Engineer: The target is an XRE-family helix-turn-helix transcriptional regulator from Pseudomonadaceae, possibly just one domain of it: MDLKQAFGVALRQLRNKRNLSQEDFSDISSRTYMSSLERGLKSPTIDKIQQISDVLEIHPVSIMVATYLAGNPGTTIEALFERVESDLDVVDC

The starting binder is a nanobody: EVQLQASGGGLVQPGGSLRLSCAASGIIVSDYTISWYRQAPGKQREVVATILDDDYTFYQDSVEGRFTISRDMAKNTVYLQMNSLKPEDTAVYFCNAHKIFVVSGAYWGQGTQVTVSS

Predicted starting complex, target first:
Amino acid sequence: MDLKQAFGVALRQLRNKRNLSQEDFSDISSRTYMSSLERGLKSPTIDKIQQISDVLEIHPVSIMVATYLAGNPGTTIEALFERVESDLDVVDC
Amino acid sequence: EVQLQASGGGLVQPGGSLRLSCAASGIIVSDYTISWYRQAPGKQREVVATILDDDYTFYQDSVEGRFTISRDMAKNTVYLQMNSLKPEDTAVYFCNAHKIFVVSGAYWGQGTQVTVSS
């Protein structure tokens, strides 16, 4: 699946896990926009990701991790973070 | 132990139809995101259809309108109905069960060959 679809999957599953409806995001986004995100039709801005994460009560990086895992089911969170650590440590190599 | 058994592949003419089945044991298919992947010789494995734990569905653009993913709870099975098949749909098809949050793990079925040729 492409990145927008993966974000939509992650957002929908995180929202459902929190027992929230799309309308529970009404202070930051319309129901129509939230529906468009979950259907993979829109890419959110960085600011929108932060606002969404605040409603979900999770770190915005957690949404992006869930997005990547949804789009790459052969990847574990451990393997992902090993790559992230390697990438961030490139200066000290 | 979790097992996914993919079946229903075969040889079919262009424009034909096949229905693939992914029968699960050791998990309940409605608790997982279930995807069908395919891999043609010399190509990367790609996702073609996905059904979420709330029955919401996604499709690759090249198969949308031709393929339908569905779930049968009584049989603990996920199906891929493939219509209007084309030679480029020729591949080994795999099912995958995935949960991205608390329990890490993707389970893969054995592949089933689909061949579309005249």

How does it sit?

Analyst: Every structure and binding effect here is a computational prediction, not a measurement. Numbering is sequential along each chain, with no antibody scheme. The binder's CDR2 lies against the target's Gln5, Val9, Arg12, Asn16 and Arg39, while CDR1 reaches Gln13. CDR3 covers the target's helical residues Gln13, Leu14, Lys17, Ala66, Leu69 and Ala70, plus Pro73 in a loop. The framework touches the target's Met1 and Pro73.

Engineer: The binder's Tyr56, in CDR2, rests against the target's Arg12. Verdict on Y56F?

Analyst: Beneficial, by prediction. Phe56 keeps Arg12 and also meets the target's Arg39. A ring can lie along arginine side chains without a hydroxyl, and may be easier to bury that way. This becomes the working design.

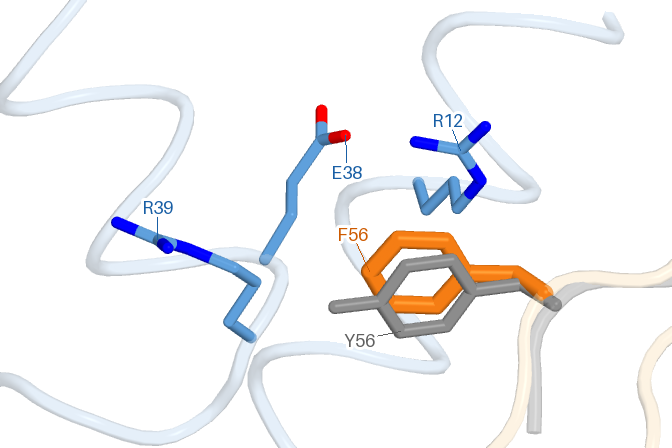
Y56F with the target's Arg12, Glu38 and Arg39, showing the old side chain in gray, the new in orange and target residues in blue. Throughout, dashed lines are the polar contacts of just the one model drawn; the text goes by what most predictions agree on, which may be fewer bonds.

Engineer: In CDR2, Thr50 touches the target's Met1 and Leu52 its Val9. Is the T50I/L52E variant a weaker or stronger partner?

Analyst: Far weaker, the prediction suggests, and no reliable pose emerges. Burying a charged glutamate against valine could be costly, but either mutation may be responsible.

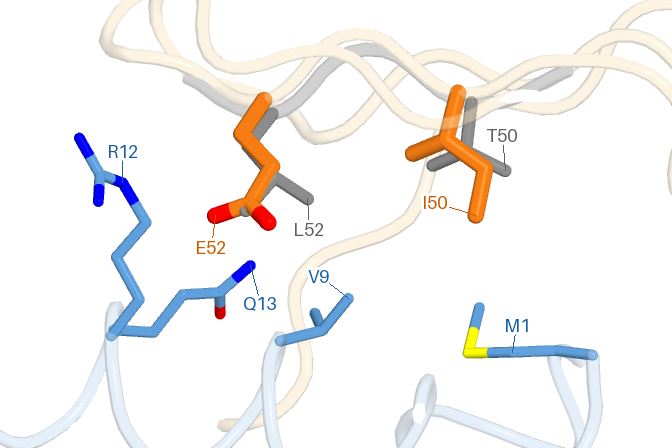
T50I/L52E with the target's Met1, Val9, Arg12 and Gln13.

Engineer: Asp54 in CDR2 forms a salt bridge with the target's Arg12 and a hydrogen bond to its Asn16. Would D54E hurt the binder's grip?

Analyst: Yes, predicted binding falls sharply, and the binder cannot be placed with confidence. The charge is unchanged, so the extra methylene probably carries the carboxylate past the spot that serves both partners.

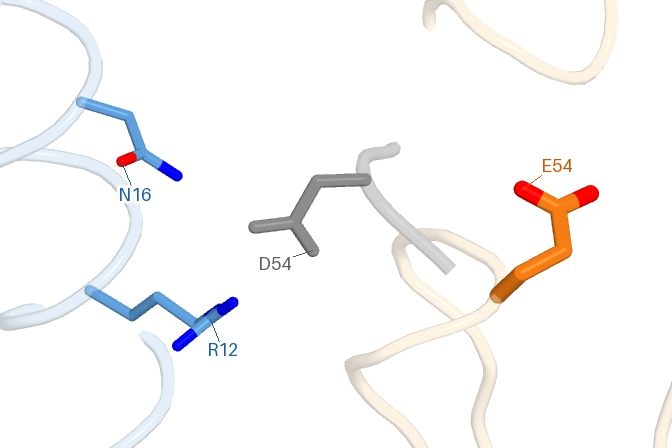
D54E laid onto the earlier design's pose, with the target's Arg12 and Asn16.

Engineer: Phe58 in CDR2 contacts the target's Gln5, Val9 and Arg39, and Ile100 in CDR3 its Ala66, Leu69 and Ala70. Verdict on F58H/I100F?

Analyst: Predicted to be detrimental. His58 loses Gln5 but hydrogen-bonds to the backbone of the target's Glu38. Phe100 keeps Ala70 and trades Ala66 and Leu69 for the target's Val9, Ala10 and Gln13. A more polar 58 or a bulkier 100 could each fit less well.

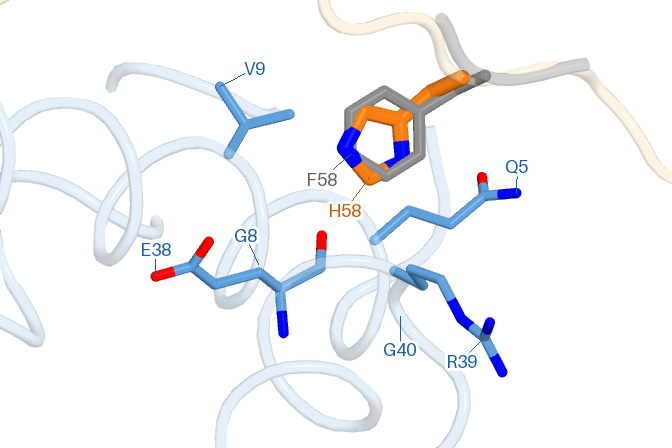
F58H with the target's Gln5, Val9, Glu38 and Arg39.

Engineer: Taking that same Phe58 alone, does F58R make a weaker or stronger partner?

Analyst: Much weaker, as modelled, with no dependable pose. The mutation would put a positive charge beside the target's Arg39, so repulsion is a plausible cause.

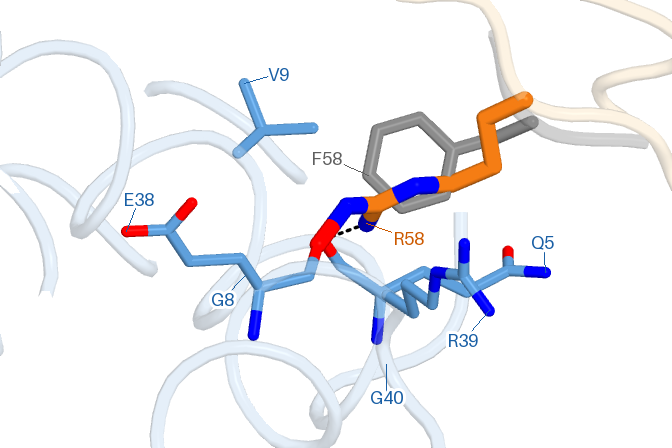
F58R with the target's Gln5, Val9, Glu38 and Arg39.

Engineer: Leu52 sits on the target's Val9, and the binder's Tyr59 has a backbone hydrogen bond to the target's Gln5. Would L52Y/Y59F hurt the grip?

Analyst: Yes, it is expected to weaken binding. Tyr52 still meets Val9, but the pose shifts and Phe59 has no lasting contact. The binder's Thr33 loses its hydrogen bond to the target's Gln13 while Asp53 gains one, and Val47 and Thr50 leave the target's Met1. The larger ring at 52 may displace the binder, though neither mutation is isolated.

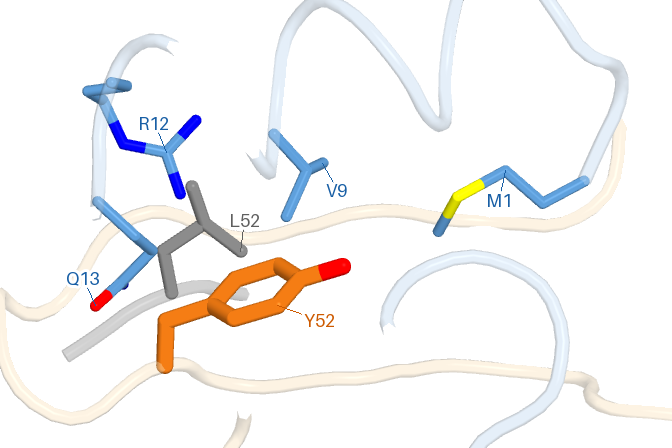
L52Y with the target's Met1, Val9, Arg12 and Gln13.

Engineer: The working design still has Phe58 against the target's Gln5, Val9 and Arg39. Verdict on F58L?

Analyst: Beneficial, according to the prediction, so it joins the working design. Leu58 touches only Arg39, while the binder's Thr50 loses the target's Met1 and Ile100 loses its Ala66. The contacts alone don't explain the gain. Perhaps leucine stays nonpolar while fitting more easily than a rigid ring.

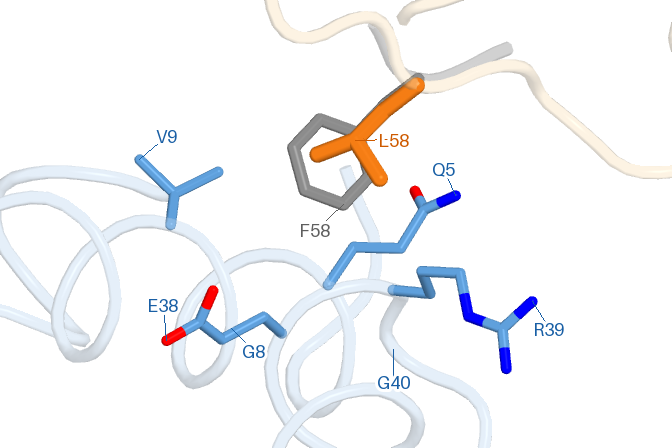
F58L with the target's Gln5, Val9, Glu38 and Arg39.

Engineer: Thr33 in CDR1 hydrogen-bonds to the target's Gln13, and Ala106 in CDR3 touches its Pro73. Is T33I/A106N weaker or stronger?

Analyst: Stronger, it appears from the modelling, and both mutations are carried forward. Ile33 lies against Gln13, which now hydrogen-bonds to the binder's Asp53, and Asn106 stays on Pro73. Gln13 may benefit from having both nonpolar cover and a polar partner, but the credit belongs to the pair.

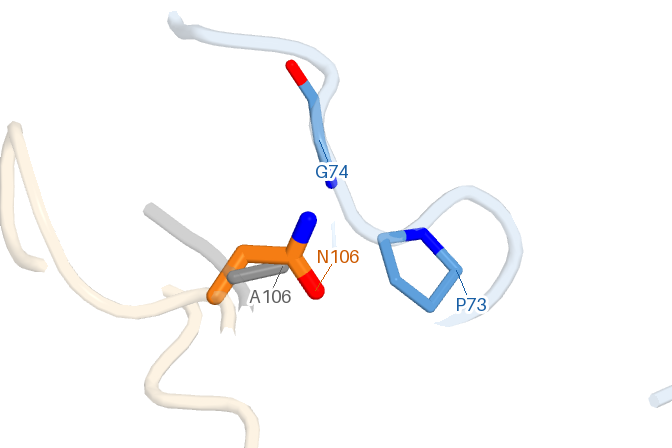
A106N with the target's Pro73 and Gly74.

Engineer: Ser104 in CDR3 has no consistent contact with the target. Would S104R hurt the grip?

Analyst: No, predicted binding holds about steady. Arg104 finds no partner either, probably staying in solvent. The working design keeps serine.

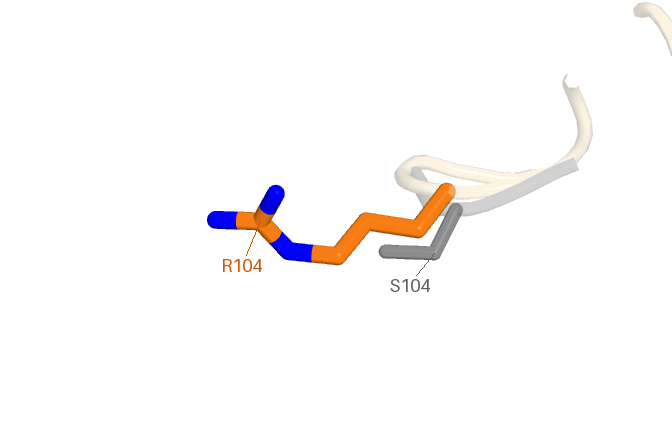
S104R, with no target residue close enough to draw.

Engineer: Its neighbour Gly105 also makes no regular contact. Verdict on G105E?

Analyst: Detrimental, as computed. Glu105 doesn't engage the target, yet the binder's Asn96, His98 and Ile100 lose the target's Pro73, Ala70 and Leu69 respectively, while Val103 picks up its Thr76. Glycine allows backbone angles that other residues resist, so replacing it may reshape CDR3.

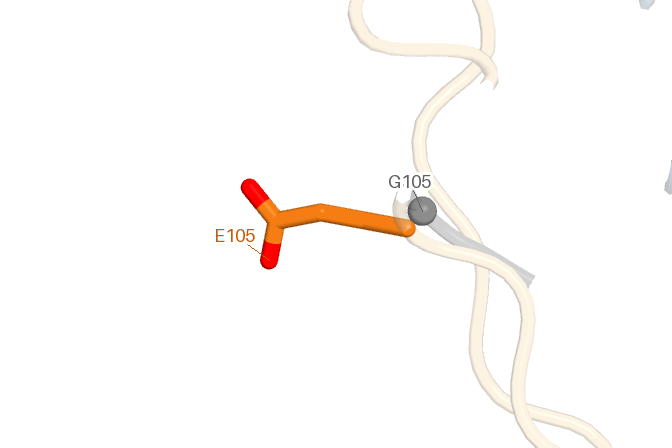
G105E, with no target residue near enough to show.

Engineer: Lys99, also in CDR3, has no stable partner on the target. Is K99S weaker or stronger?

Analyst: Apparently neither, by prediction, so it isn't kept. Ser99 remains out of contact. The binder's His98 gains a hydrogen bond to the backbone of the target's Ala70, but Asp53 loses the target's Gln13, and Phe101 its Leu14 and Ala66. These changes may roughly cancel.

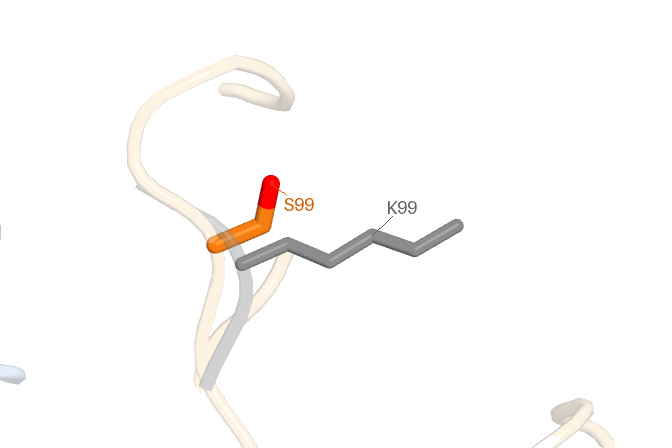
K99S, with no target residue in drawing range.

Engineer: Ile28 in CDR1 makes no sustained contact. Would I28T hurt the grip?

Analyst: No, binding is expected to stay much the same. Thr28 is also off the interface, where its polarity probably matters little. The working design is unchanged.

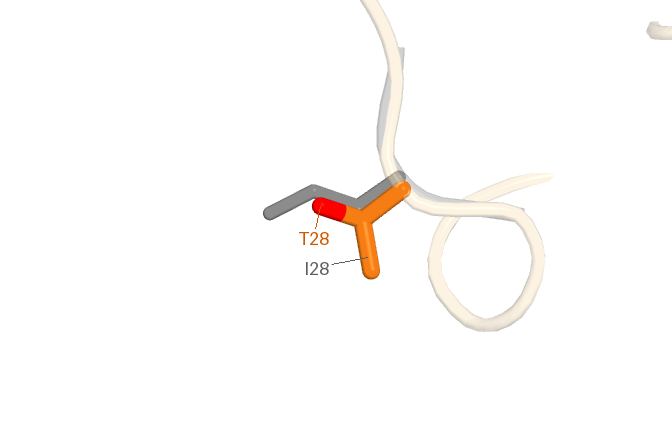
I28T, with no target residue close enough to draw.

Engineer: Neither Thr57 in CDR2 nor Gly105 in CDR3 holds on to the target. Verdict on T57V/G105E?

Analyst: Detrimental in the prediction. Neither new residue makes a lasting contact. Again the binder's Asn96 and His98 lose the target's Pro73 and Ala70, and Val103 meets its Thr76. The resemblance to G105E alone points to that mutation.

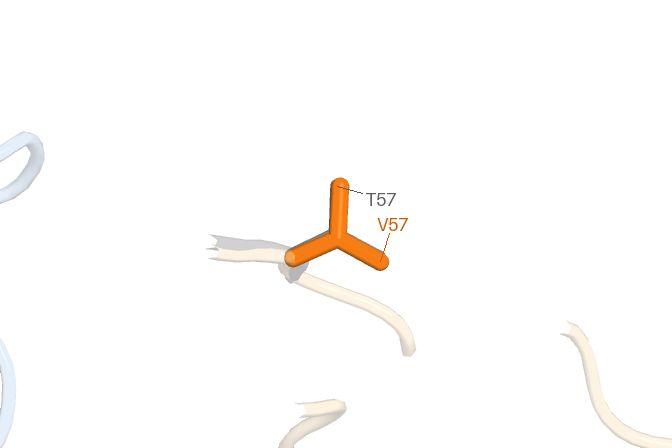
T57V, with no target residue near enough to show.

Engineer: Starting from that uninvolved Thr57, is T57W weaker or stronger?

Analyst: Far weaker, the modelling indicates. Trp57 only grazes the target's Arg39, and the binder's Asp54 loses both Arg12 and Asn16 on the target. Asp53 takes over the salt bridge, giving up the target's Gln13. New contacts from the binder's Ile33 to the target's Val9, and from Leu58 to Gln5, don't compensate. The bulky ring probably disturbs how CDR2 sits.

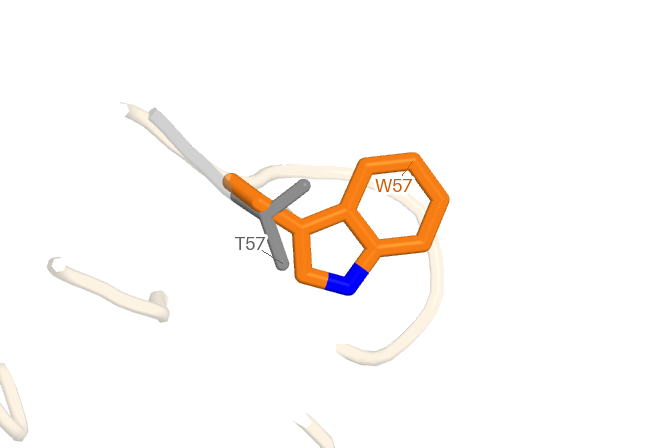
T57W, with no target residue in drawing range.

Engineer: Would T57V on its own, replacing the same threonine, hurt the grip?

Analyst: No, predicted binding is about level, and threonine stays. Valine has nearly the same shape and likewise stays off the target. That supports blaming bulk for T57W, and G105E for the double mutant.

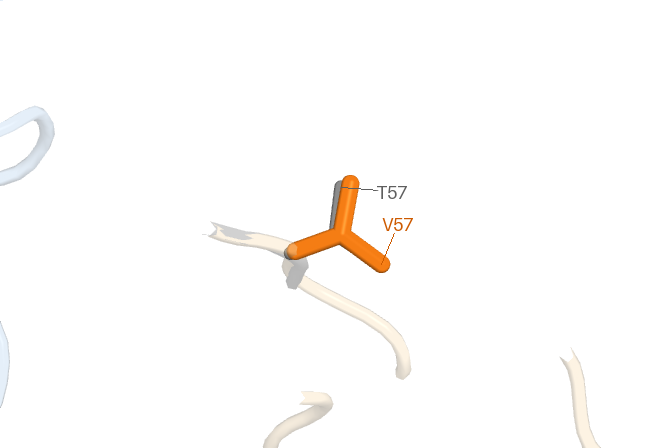
T57V, with no target residue close enough to draw.

Engineer: Ile34 in CDR1 and Ser104 in CDR3 both lack steady contacts. Verdict on I34T/S104R?

Analyst: Neutral, as predicted binding goes, and not adopted. Neither replacement engages the target, which probably explains the indifference.

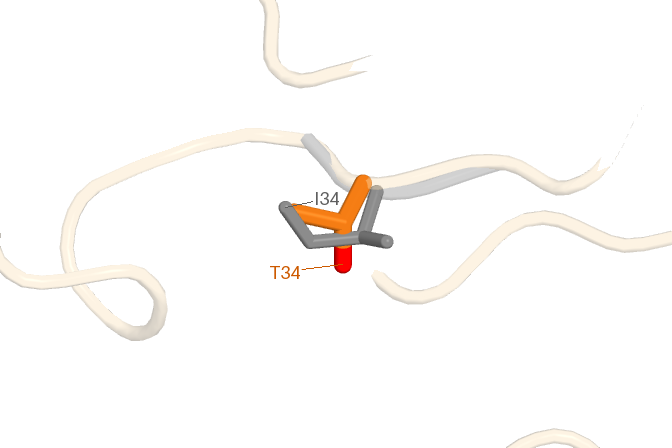
I34T, with no target residue near enough to show.

Engineer: The binder's Leu58 leans on the target's Arg39. Is L58V weaker or stronger?

Analyst: Weaker, by prediction. Val58 touches the target's Gln5 instead of Arg39, and the binder's His98 loses the target's Ala70. Valine is nonpolar too, but probably too short to reach Arg39.

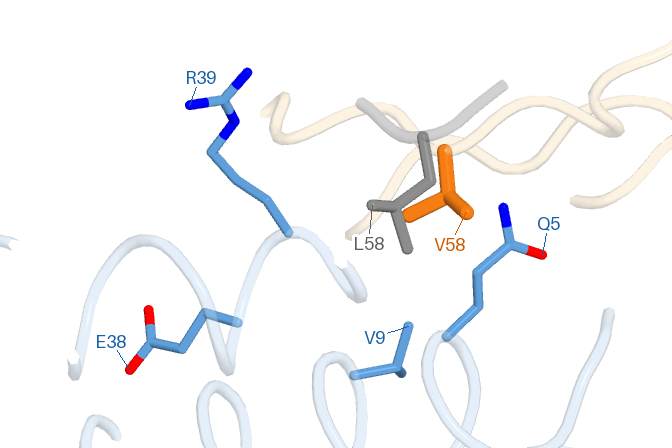
L58V with the target's Gln5, Val9, Glu38 and Arg39.

Engineer: Which design comes out best overall?

Analyst: The one carrying T33I/Y56F/F58L/A106N. It is predicted to bind far better than the start, with moderate confidence in the interface. Its sequence is: EVQLQASGGGLVQPGGSLRLSCAASGIIVSDYIISWYRQAPGKQREVVATILDDDFTLYQDSVEGRFTISRDMAKNTVYLQMNSLKPEDTAVYFCNAHKIFVVSGNYWGQGTQVTVSS

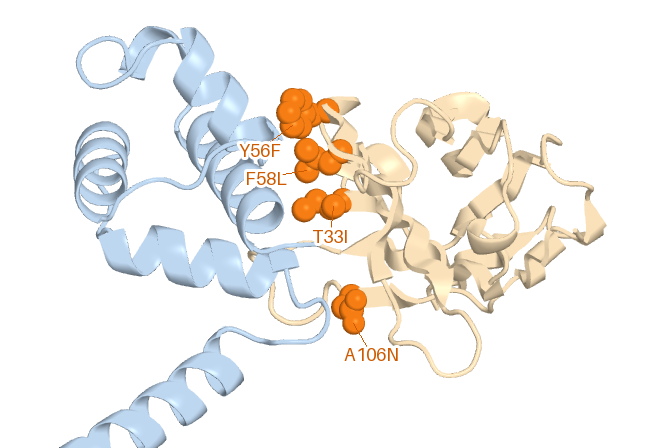
The whole final complex, with the target pale blue, the binder pale orange and side chains that differ from the start as orange spheres.

Engineer: So what does this target want from a binder?

Analyst: In CDR2, the predictions favor a short acid, Asp54, serving the target's Arg12 and Asn16. Around it they favor nonpolar side chains of the right size: Leu52 on the target's Val9 and Arg12, Phe56 along its Arg12, Glu38 and Arg39, and Leu58 on its Arg39. The binder's Asp53 hydrogen-bonds to the target's Gln13, with Ile33 alongside, though Ile33 is favored only together with Asn106.

In CDR3, the best design spreads hydrophobic Ile100 and Phe101 over the target's Gln13, Leu14, Lys17, Ala66, Leu69 and Ala70, while Asn96, His98 and Asn106 meet its Pro73. Gly105 seems worth keeping for loop shape.

On the binder, the predictions disfavor glutamate at 54 or 105, tryptophan at 57, and arginine or valine at 58. Charge or bulk at 52, histidine at 58 and phenylalanine at 100 are suspect only from paired mutations. The substitutions tried at 28, 34, 99 and 104 make little predicted difference.